Mutating a nanobody against a Nesterenkonia redoxin domain-containing protein

Target sequence: MSESGVEHGITAPTLGARAPEFSARTHYAEQVQLEDLAGAPSALVFYPFAFSTVCGSELRELQGVGEQLCAMGSRVLAISCDAVHTLRAYAEDLLSDSDADELGLTLVSDFWPHGAMARSYGCFDQVRGAARRLTVILDPQLRVHTVQTAGLGEQRDVAQLLCALREAASPEAGRDGLINGVTSGPR

Starting nanobody, numbered sequentially along the chain: QVQLQESGGGLVQAGGSLRLSCAASGTSFIIIQMGWYRQAPGKEREFVATIVLNGRTFYADSVKGRFTISRDNAKNTVYLQMNSLKPEDTAVYYCAVRLKSRGYYYPGPAYWGQGTQVTVSS

The predicted pose of the binder on its target:
Amino acid sequence: MSESGVEHGITAPTLGARAPEFSARTHYAEQVQLEDLAGAPSALVFYPFAFSTVCGSELRELQGVGEQLCAMGSRVLAISCDAVHTLRAYAEDLLSDSDADELGLTLVSDFWPHGAMARSYGCFDQVRGAARRLTVILDPQLRVHTVQTAGLGEQRDVAQLLCALREAASPEAGRDGLINGVTSGPR
Amino acid sequence: QVQLQESGGGLVQAGGSLRLSCAASGTSFIIIQMGWYRQAPGKEREFVATIVLNGRTFYADSVKGRFTISRDNAKNTVYLQMNSLKPEDTAVYYCAVRLKSRGYYYPGPAYWGQGTQVTVSS
């Protein structure tokens, strides 16, 4: 872990360490903070902008597995620097394209202080004023279990995210995943 | 609106056992997750064990193999069987539940009990 350090302009949180603190509002303007995620594996999915084509495809795919996420007890937070009102409209757009009655993920506004969460997680793009595409998987004790990065135009794989969430629930998986501190075994 | 009734705490010698219970009432929402958290004097509240609606469980490393969480969905009650207790387990234990949130599967905010003291003497 940490030996490679930087991919796609991201200096991701250290594997095995407690995740950086955050406090932000959801698309319903409800407060969410790191401690709210304790007790189940979670995914933090940073993306640059609501309504963008590539990120929209990823989030729609995540929406499509909402029942699986619920059954796993896992939470997925999708974070961008868009304002709450923008994210509320985005949530409605995502749900309208879905057969589900409910949104399977939570949109989180990192608008104010601008990019504060993305900066703490090492994925704020100072030139674009937006989050880069970082995925962080947390175990139930809020330690960083897995990090994944993606470049512009590259699509993140939902099946890999689900697999990582299952692995984060297993405290004995550390030996198989010691590829410089990263778990990557099949599940 | 959600009311949590905890019981089962107390004083026990190291190596002993206790069983905590927590019954939830006052809600028509589905309880997605039930669990136990603890706070020792001067420390942050920490996760102990949780159980989700389909029975999947999660444990903190420090208690795995010694504690067993279970739930009775018909009674909306969660239990924590604590075996092989150590002085380090001394803390106030809080029951917490999370409800299915409005309009999405993500669990809503946690509702907390008042806590029950567990004291493990050497």

All structures and effects on binding here are a model's predictions, and none has been measured.

1. Q: Ser101, in the binder's CDR3, has no steady target contact. What does S101G do?

A: The predicted effect is strongly negative, and the starting design remains the parent. No reliable binding pose emerges. Contacts do not explain this, though glycine may make the loop too flexible.

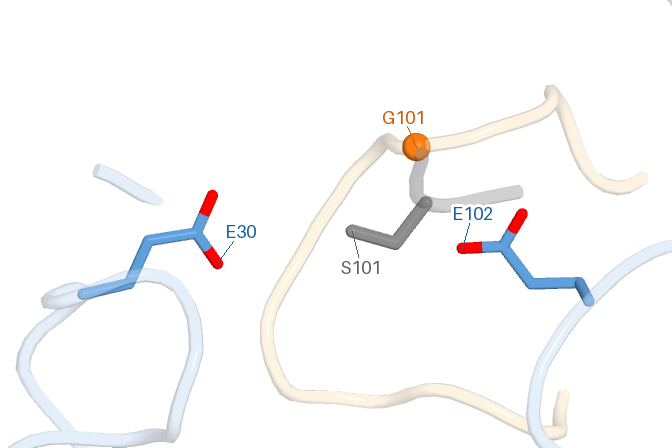
S101G near target Glu30 and Glu102, with the old side chain gray, the new one orange and target residues blue. These views use one predicted model apiece and draw its polar contacts as dashes; the description keeps to bonds found in a majority of the models.

2. Q: Phe58 in CDR2 rests against target Ala40, Pro41, Pro140 and Ala169. How does F58Y fare?

A: It has a large positive predicted effect and becomes the parent. Tyr58 keeps those contacts, adds target Met72 and hydrogen-bonds to its backbone. The ring suits this nonpolar patch, and the hydroxyl probably adds an anchor.

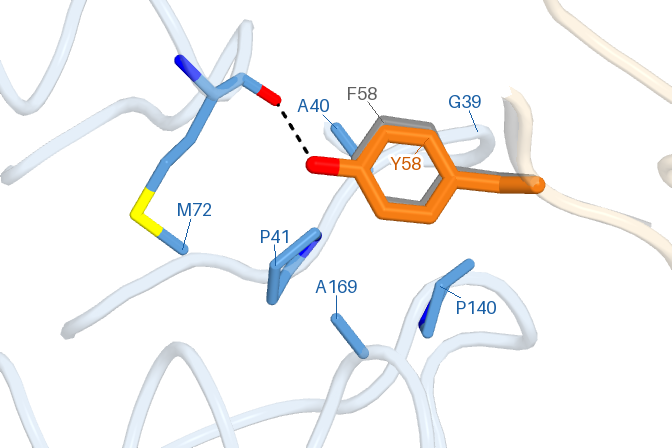
F58Y with target Ala40, Pro41, Met72, Pro140 and Ala169.

3. Q: Tyr58 now covers that patch and bonds to target Met72. What follows from Y58N?

A: The predicted effect is sharply negative, so Tyr58 stays. The model cannot place the binder confidently. Asparagine can hydrogen-bond but is probably too short and polar to replace the ring.

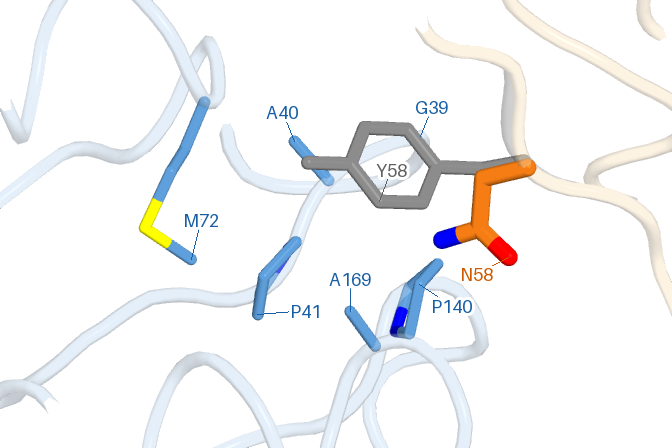
Y58N overlaid on the parent's pose, with target Pro41, Met72 and Pro140.

4. Q: Ile32 in CDR1 touches target Cys70. What happens with I32V?

A: The predicted effect is neutral, and the parent is kept. The pose shifts, but Val32 still reaches target Cys70, suggesting that either branched hydrophobic residue serves.

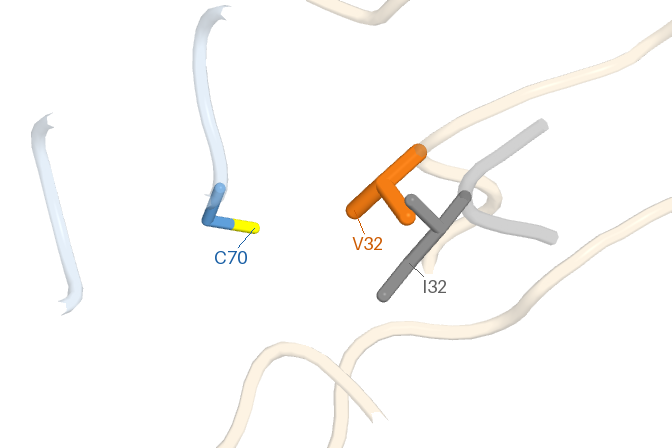
I32V with target Cys70.

5. Q: Arg56 in CDR2 touches target Met72, Tyr58 covers its patch, and Tyr106 in CDR3 lies against target Arg75. What about R56N/Y58H/Y106D?

A: A large negative effect is predicted, and the parent stands. There is no dependable pose. All three replacements are smaller and may sacrifice packing, but none can be blamed individually.

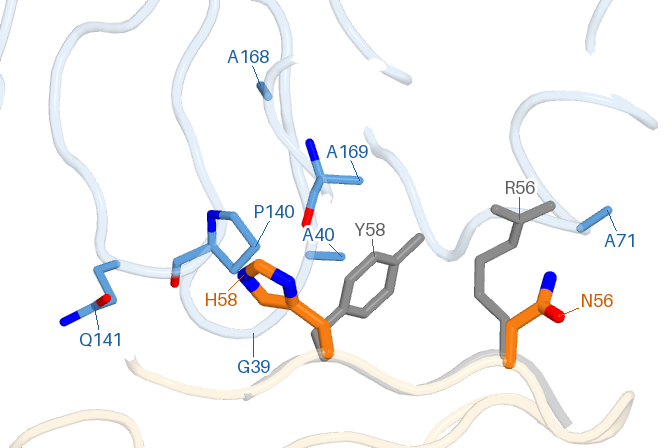
Y58H and R56N overlaid on the parent's pose, with target Ala40, Ala71, Pro140 and Ala169.

6. Q: Pro107 in CDR3 leans on target Arg75. What does P107W bring?

A: The predicted effect is positive, making this the parent. Trp107 also contacts target Arg75, and its broad ring may cover the arginine better, as aromatic faces pair well with cations.

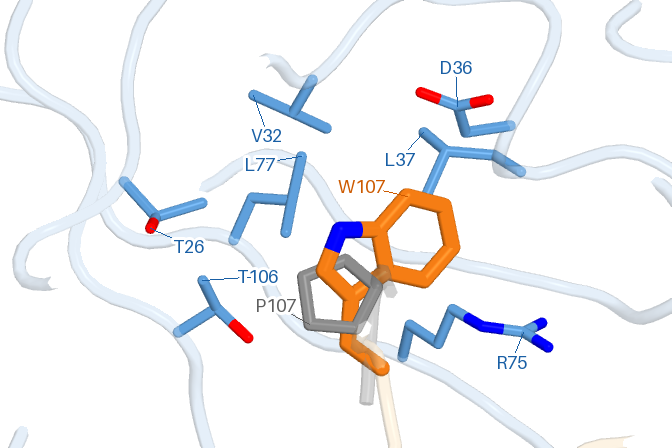
P107W with target Val32, Asp36, Arg75 and Leu77.

7. Q: Tyr58 retains its patch and hydrogen bond, and here also touches target Gly39. How does Y58Q do?

A: Its predicted effect is heavily negative, leaving the parent unchanged. No convincing pose is found. Glutamine reaches farther than asparagine but likewise lacks a ring, which this site appears to need.

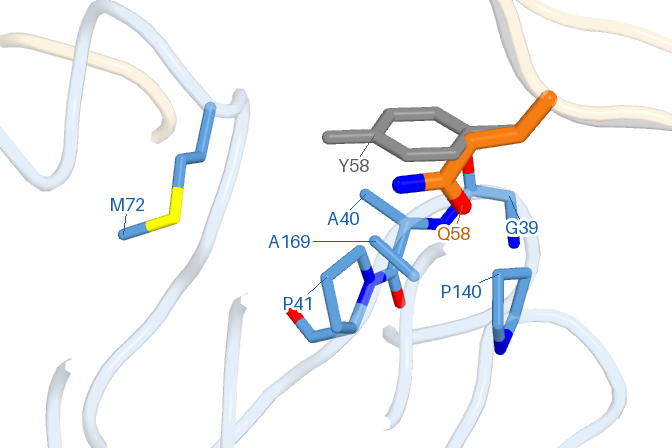
Y58Q overlaid on the parent's pose, with target Gly39, Pro41, Met72 and Pro140.

8. Q: Tyr58 bonds to target Met72. In CDR3, Tyr105 touches target Leu103 and Gly104, while Tyr106 contacts target Gly73 and bonds to its backbone. What results from Y58F/Y105A/Y106D?

A: The predicted effect is negative, and the mutations are dropped. In a shifted pose, Phe58 loses target Met72, Ala105 touches target Gly104 and Leu105 and makes a backbone bond to target Thr106, and Asp106 sits near target Glu30. Repulsion between those acids may contribute, but no mutation is isolated.

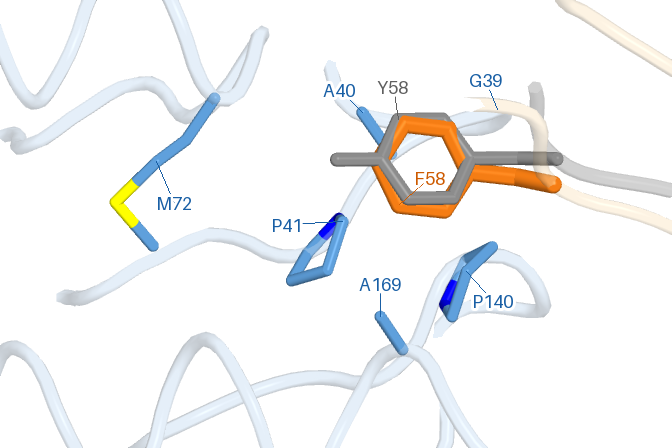
Y58F with target Ala40, Pro41, Met72 and Pro140.

9. Q: Asn54 in CDR2 bonds to the backbone of target Ala71, Leu99 in CDR3 has no steady contact, and Trp107 rests on target Arg75. What comes of N54D/L99I/W107P?

A: Together they have a positive predicted effect, and all pass into the new parent. Asp54 packs against target Ala71 with a backbone-to-backbone bond, while Ile99 still lacks a steady partner. Pro107 touches target Val32, and its backbone bonds to target Arg75. Binder Arg98 switches its hydrogen bond from target Asp36 to Gly73, and binder Tyr37 loses its bond to target Ala38. The loops may be better seated, though the credit cannot be divided.

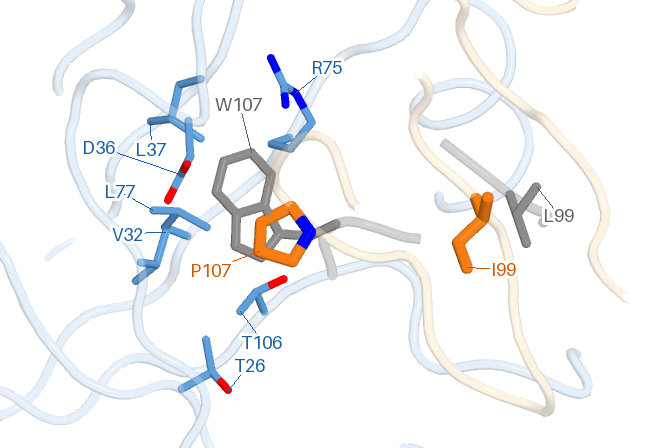
W107P and L99I, with target Val32, Asp36 and Arg75.

10. Q: Tyr58 still covers its patch and bonds to target Met72. What does Y58F alone do in this parent?

A: The predicted effect is neutral, and Tyr58 is retained. Phe58 keeps the packing without the bond. The pose shifts, and new bonds from binder Tyr59 to target Gln141 and binder Tyr106 to target Gln31 may compensate. Set beside step 2, this suggests that the hydroxyl's value depends on context.

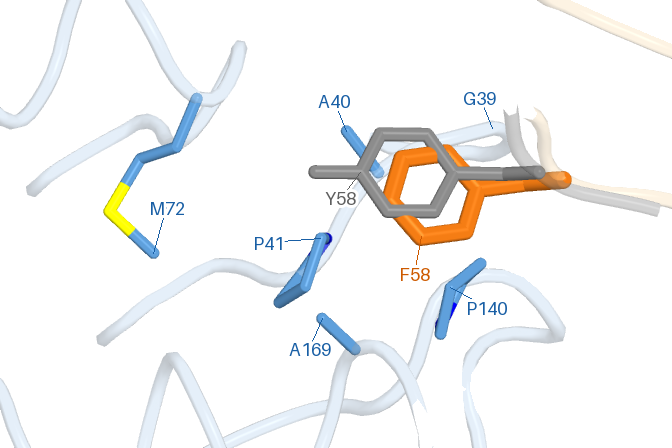
Y58F with target Gly39, Pro41, Met72 and Ala169.

11. Q: Arg98 in CDR3 bonds to the backbone of target Gly73 and lies against target Arg75, a like charge. What is the effect of R98E?

A: The prediction is strongly negative, so Arg98 stays. Glu98 forms a salt bridge with target Arg75, but the Gly73 bond disappears, as do binder Pro107's contacts and binder Tyr105's contact with target Glu102. One charge pair apparently cannot replace that network.

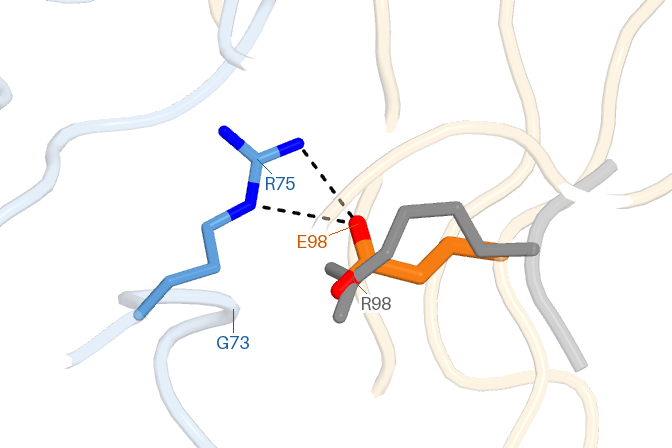
R98E with target Gly73 and Arg75.

12. Q: Asp54 packs against target Ala71, and their backbones share a bond. How does D54G turn out?

A: A large negative effect is predicted, and Asp54 is kept. Gly54 only grazes target Ala71, the pose moves, and binder Arg56 leaves target Met72. A side chain here probably helps hold the CDR2 backbone in position.

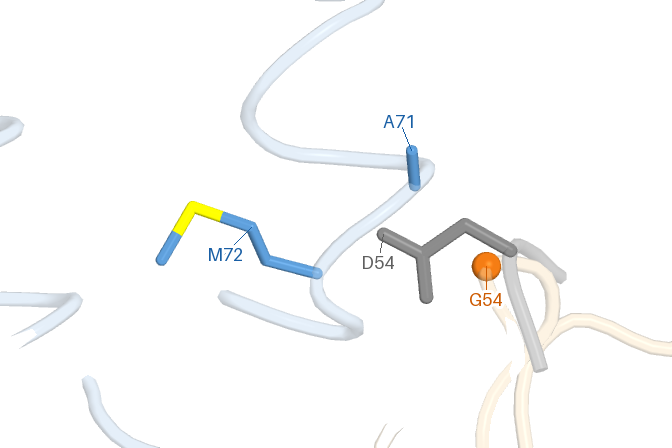
D54G with target Ala71 and Met72.

13. Q: Asp54 holds target Ala71, Tyr106 touches target Glu30, and Pro107 engages target Val32 and Arg75. What about D54G/Y106Q/P107S?

A: The predicted effect is steeply negative, and the parent carries on. The pose shifts, and the new residues merely brush target Ala71, Ser74 and Thr106, respectively. D54G alone is similarly costly, so the other mutations' shares are unclear.

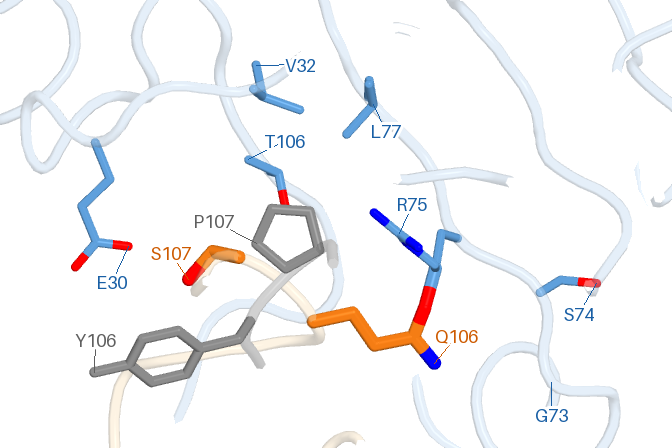
P107S and Y106Q with target Glu30, Val32, Ser74, Arg75 and Thr106.

14. Q: Gly108 in CDR3 makes only glancing contact with target Asp36 and Arg75. What does G108D do?

A: Its predicted effect is negative, so Gly108 remains. Asp108 finds no steady partner, and binder Arg98 trades its bond to target Gly73 for one to Asp36. The loop may rely on glycine's small size or backbone freedom.

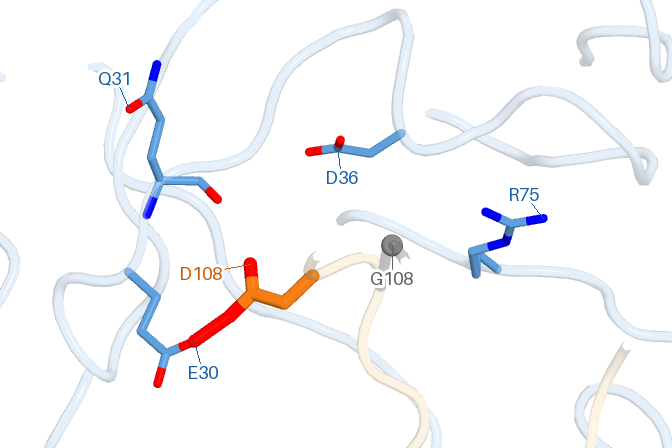
G108D with target Glu30, Asp36 and Arg75.

15. Q: Pro107 touches target Val32 and bonds through its backbone to target Arg75. How does P107D fare?

A: The predicted effect is strongly negative, and Pro107 stays. In the shifted pose, Asp107 loses both contacts and lies near target Glu30 without pairing with Arg75. Charge repulsion and lost packing are likely causes.

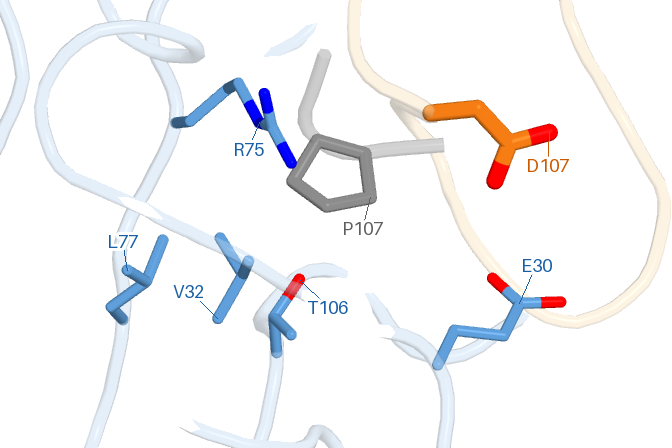
P107D with target Glu30, Val32 and Arg75.

16. Q: Tyr104 in CDR3 rests against target His27 and Tyr28. What follows from Y104P?

A: A negative effect is predicted, and the parent is retained. Pro104 scarcely reaches target Tyr28. It probably gives up useful aromatic packing and may also bend the loop.

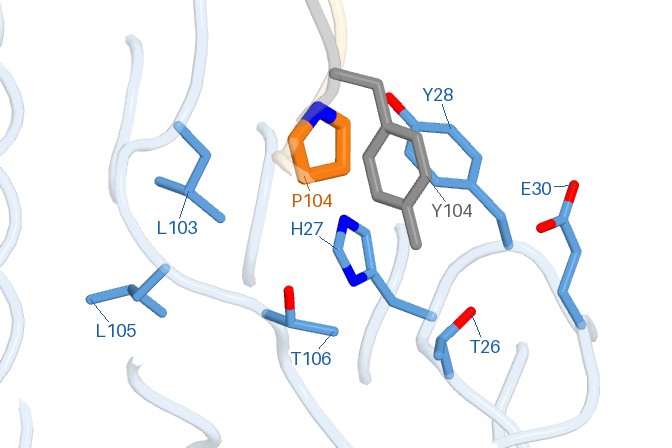
Y104P with target His27 and Tyr28.

The best design overall comes from step 9 and differs from the start by N54D/F58Y/L99I. Its predicted binding is much better, with a confidently modelled interface.

Final sequence: QVQLQESGGGLVQAGGSLRLSCAASGTSFIIIQMGWYRQAPGKEREFVATIVLDGRTYYADSVKGRFTISRDNAKNTVYLQMNSLKPEDTAVYYCAVRIKSRGYYYPGPAYWGQGTQVTVSS

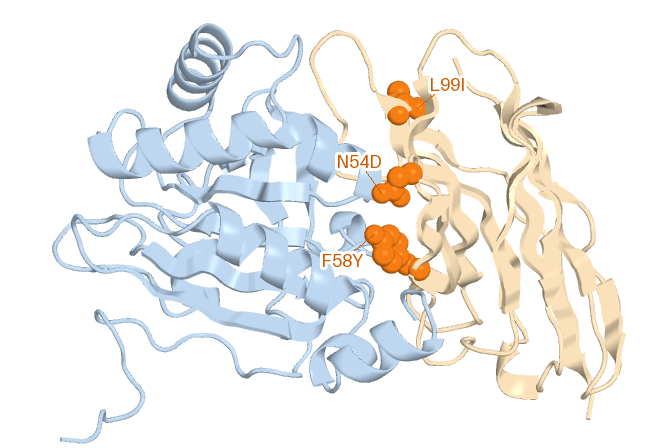
The whole final complex, with the target pale blue, the binder pale orange and side chains that differ from the start as orange spheres.

Against this target, the predictions favor tyrosine or phenylalanine at binder position 58, covering the nonpolar patch around target Pro41 and Pro140. Tyrosine is the safer choice and also bonds to target Met72. Position 54 does better with aspartate than glycine beside target Ala71, while position 32 accepts isoleucine or valine. Binder Phe47, Thr50 and Asp61 also contact the target, though they are never varied.

In CDR3, the predictions favor Arg98 despite neighboring target Arg75, an aromatic Tyr104 against target His27 and Tyr28, and proline or tryptophan at 107 for packing. Ser101 and Gly108 are worth keeping despite little direct contact. They disfavor polar amides at 58, glycine at 54 or 101, proline at 104, and acids at 98, 107 or 108, even though target Arg75 looks like an inviting partner.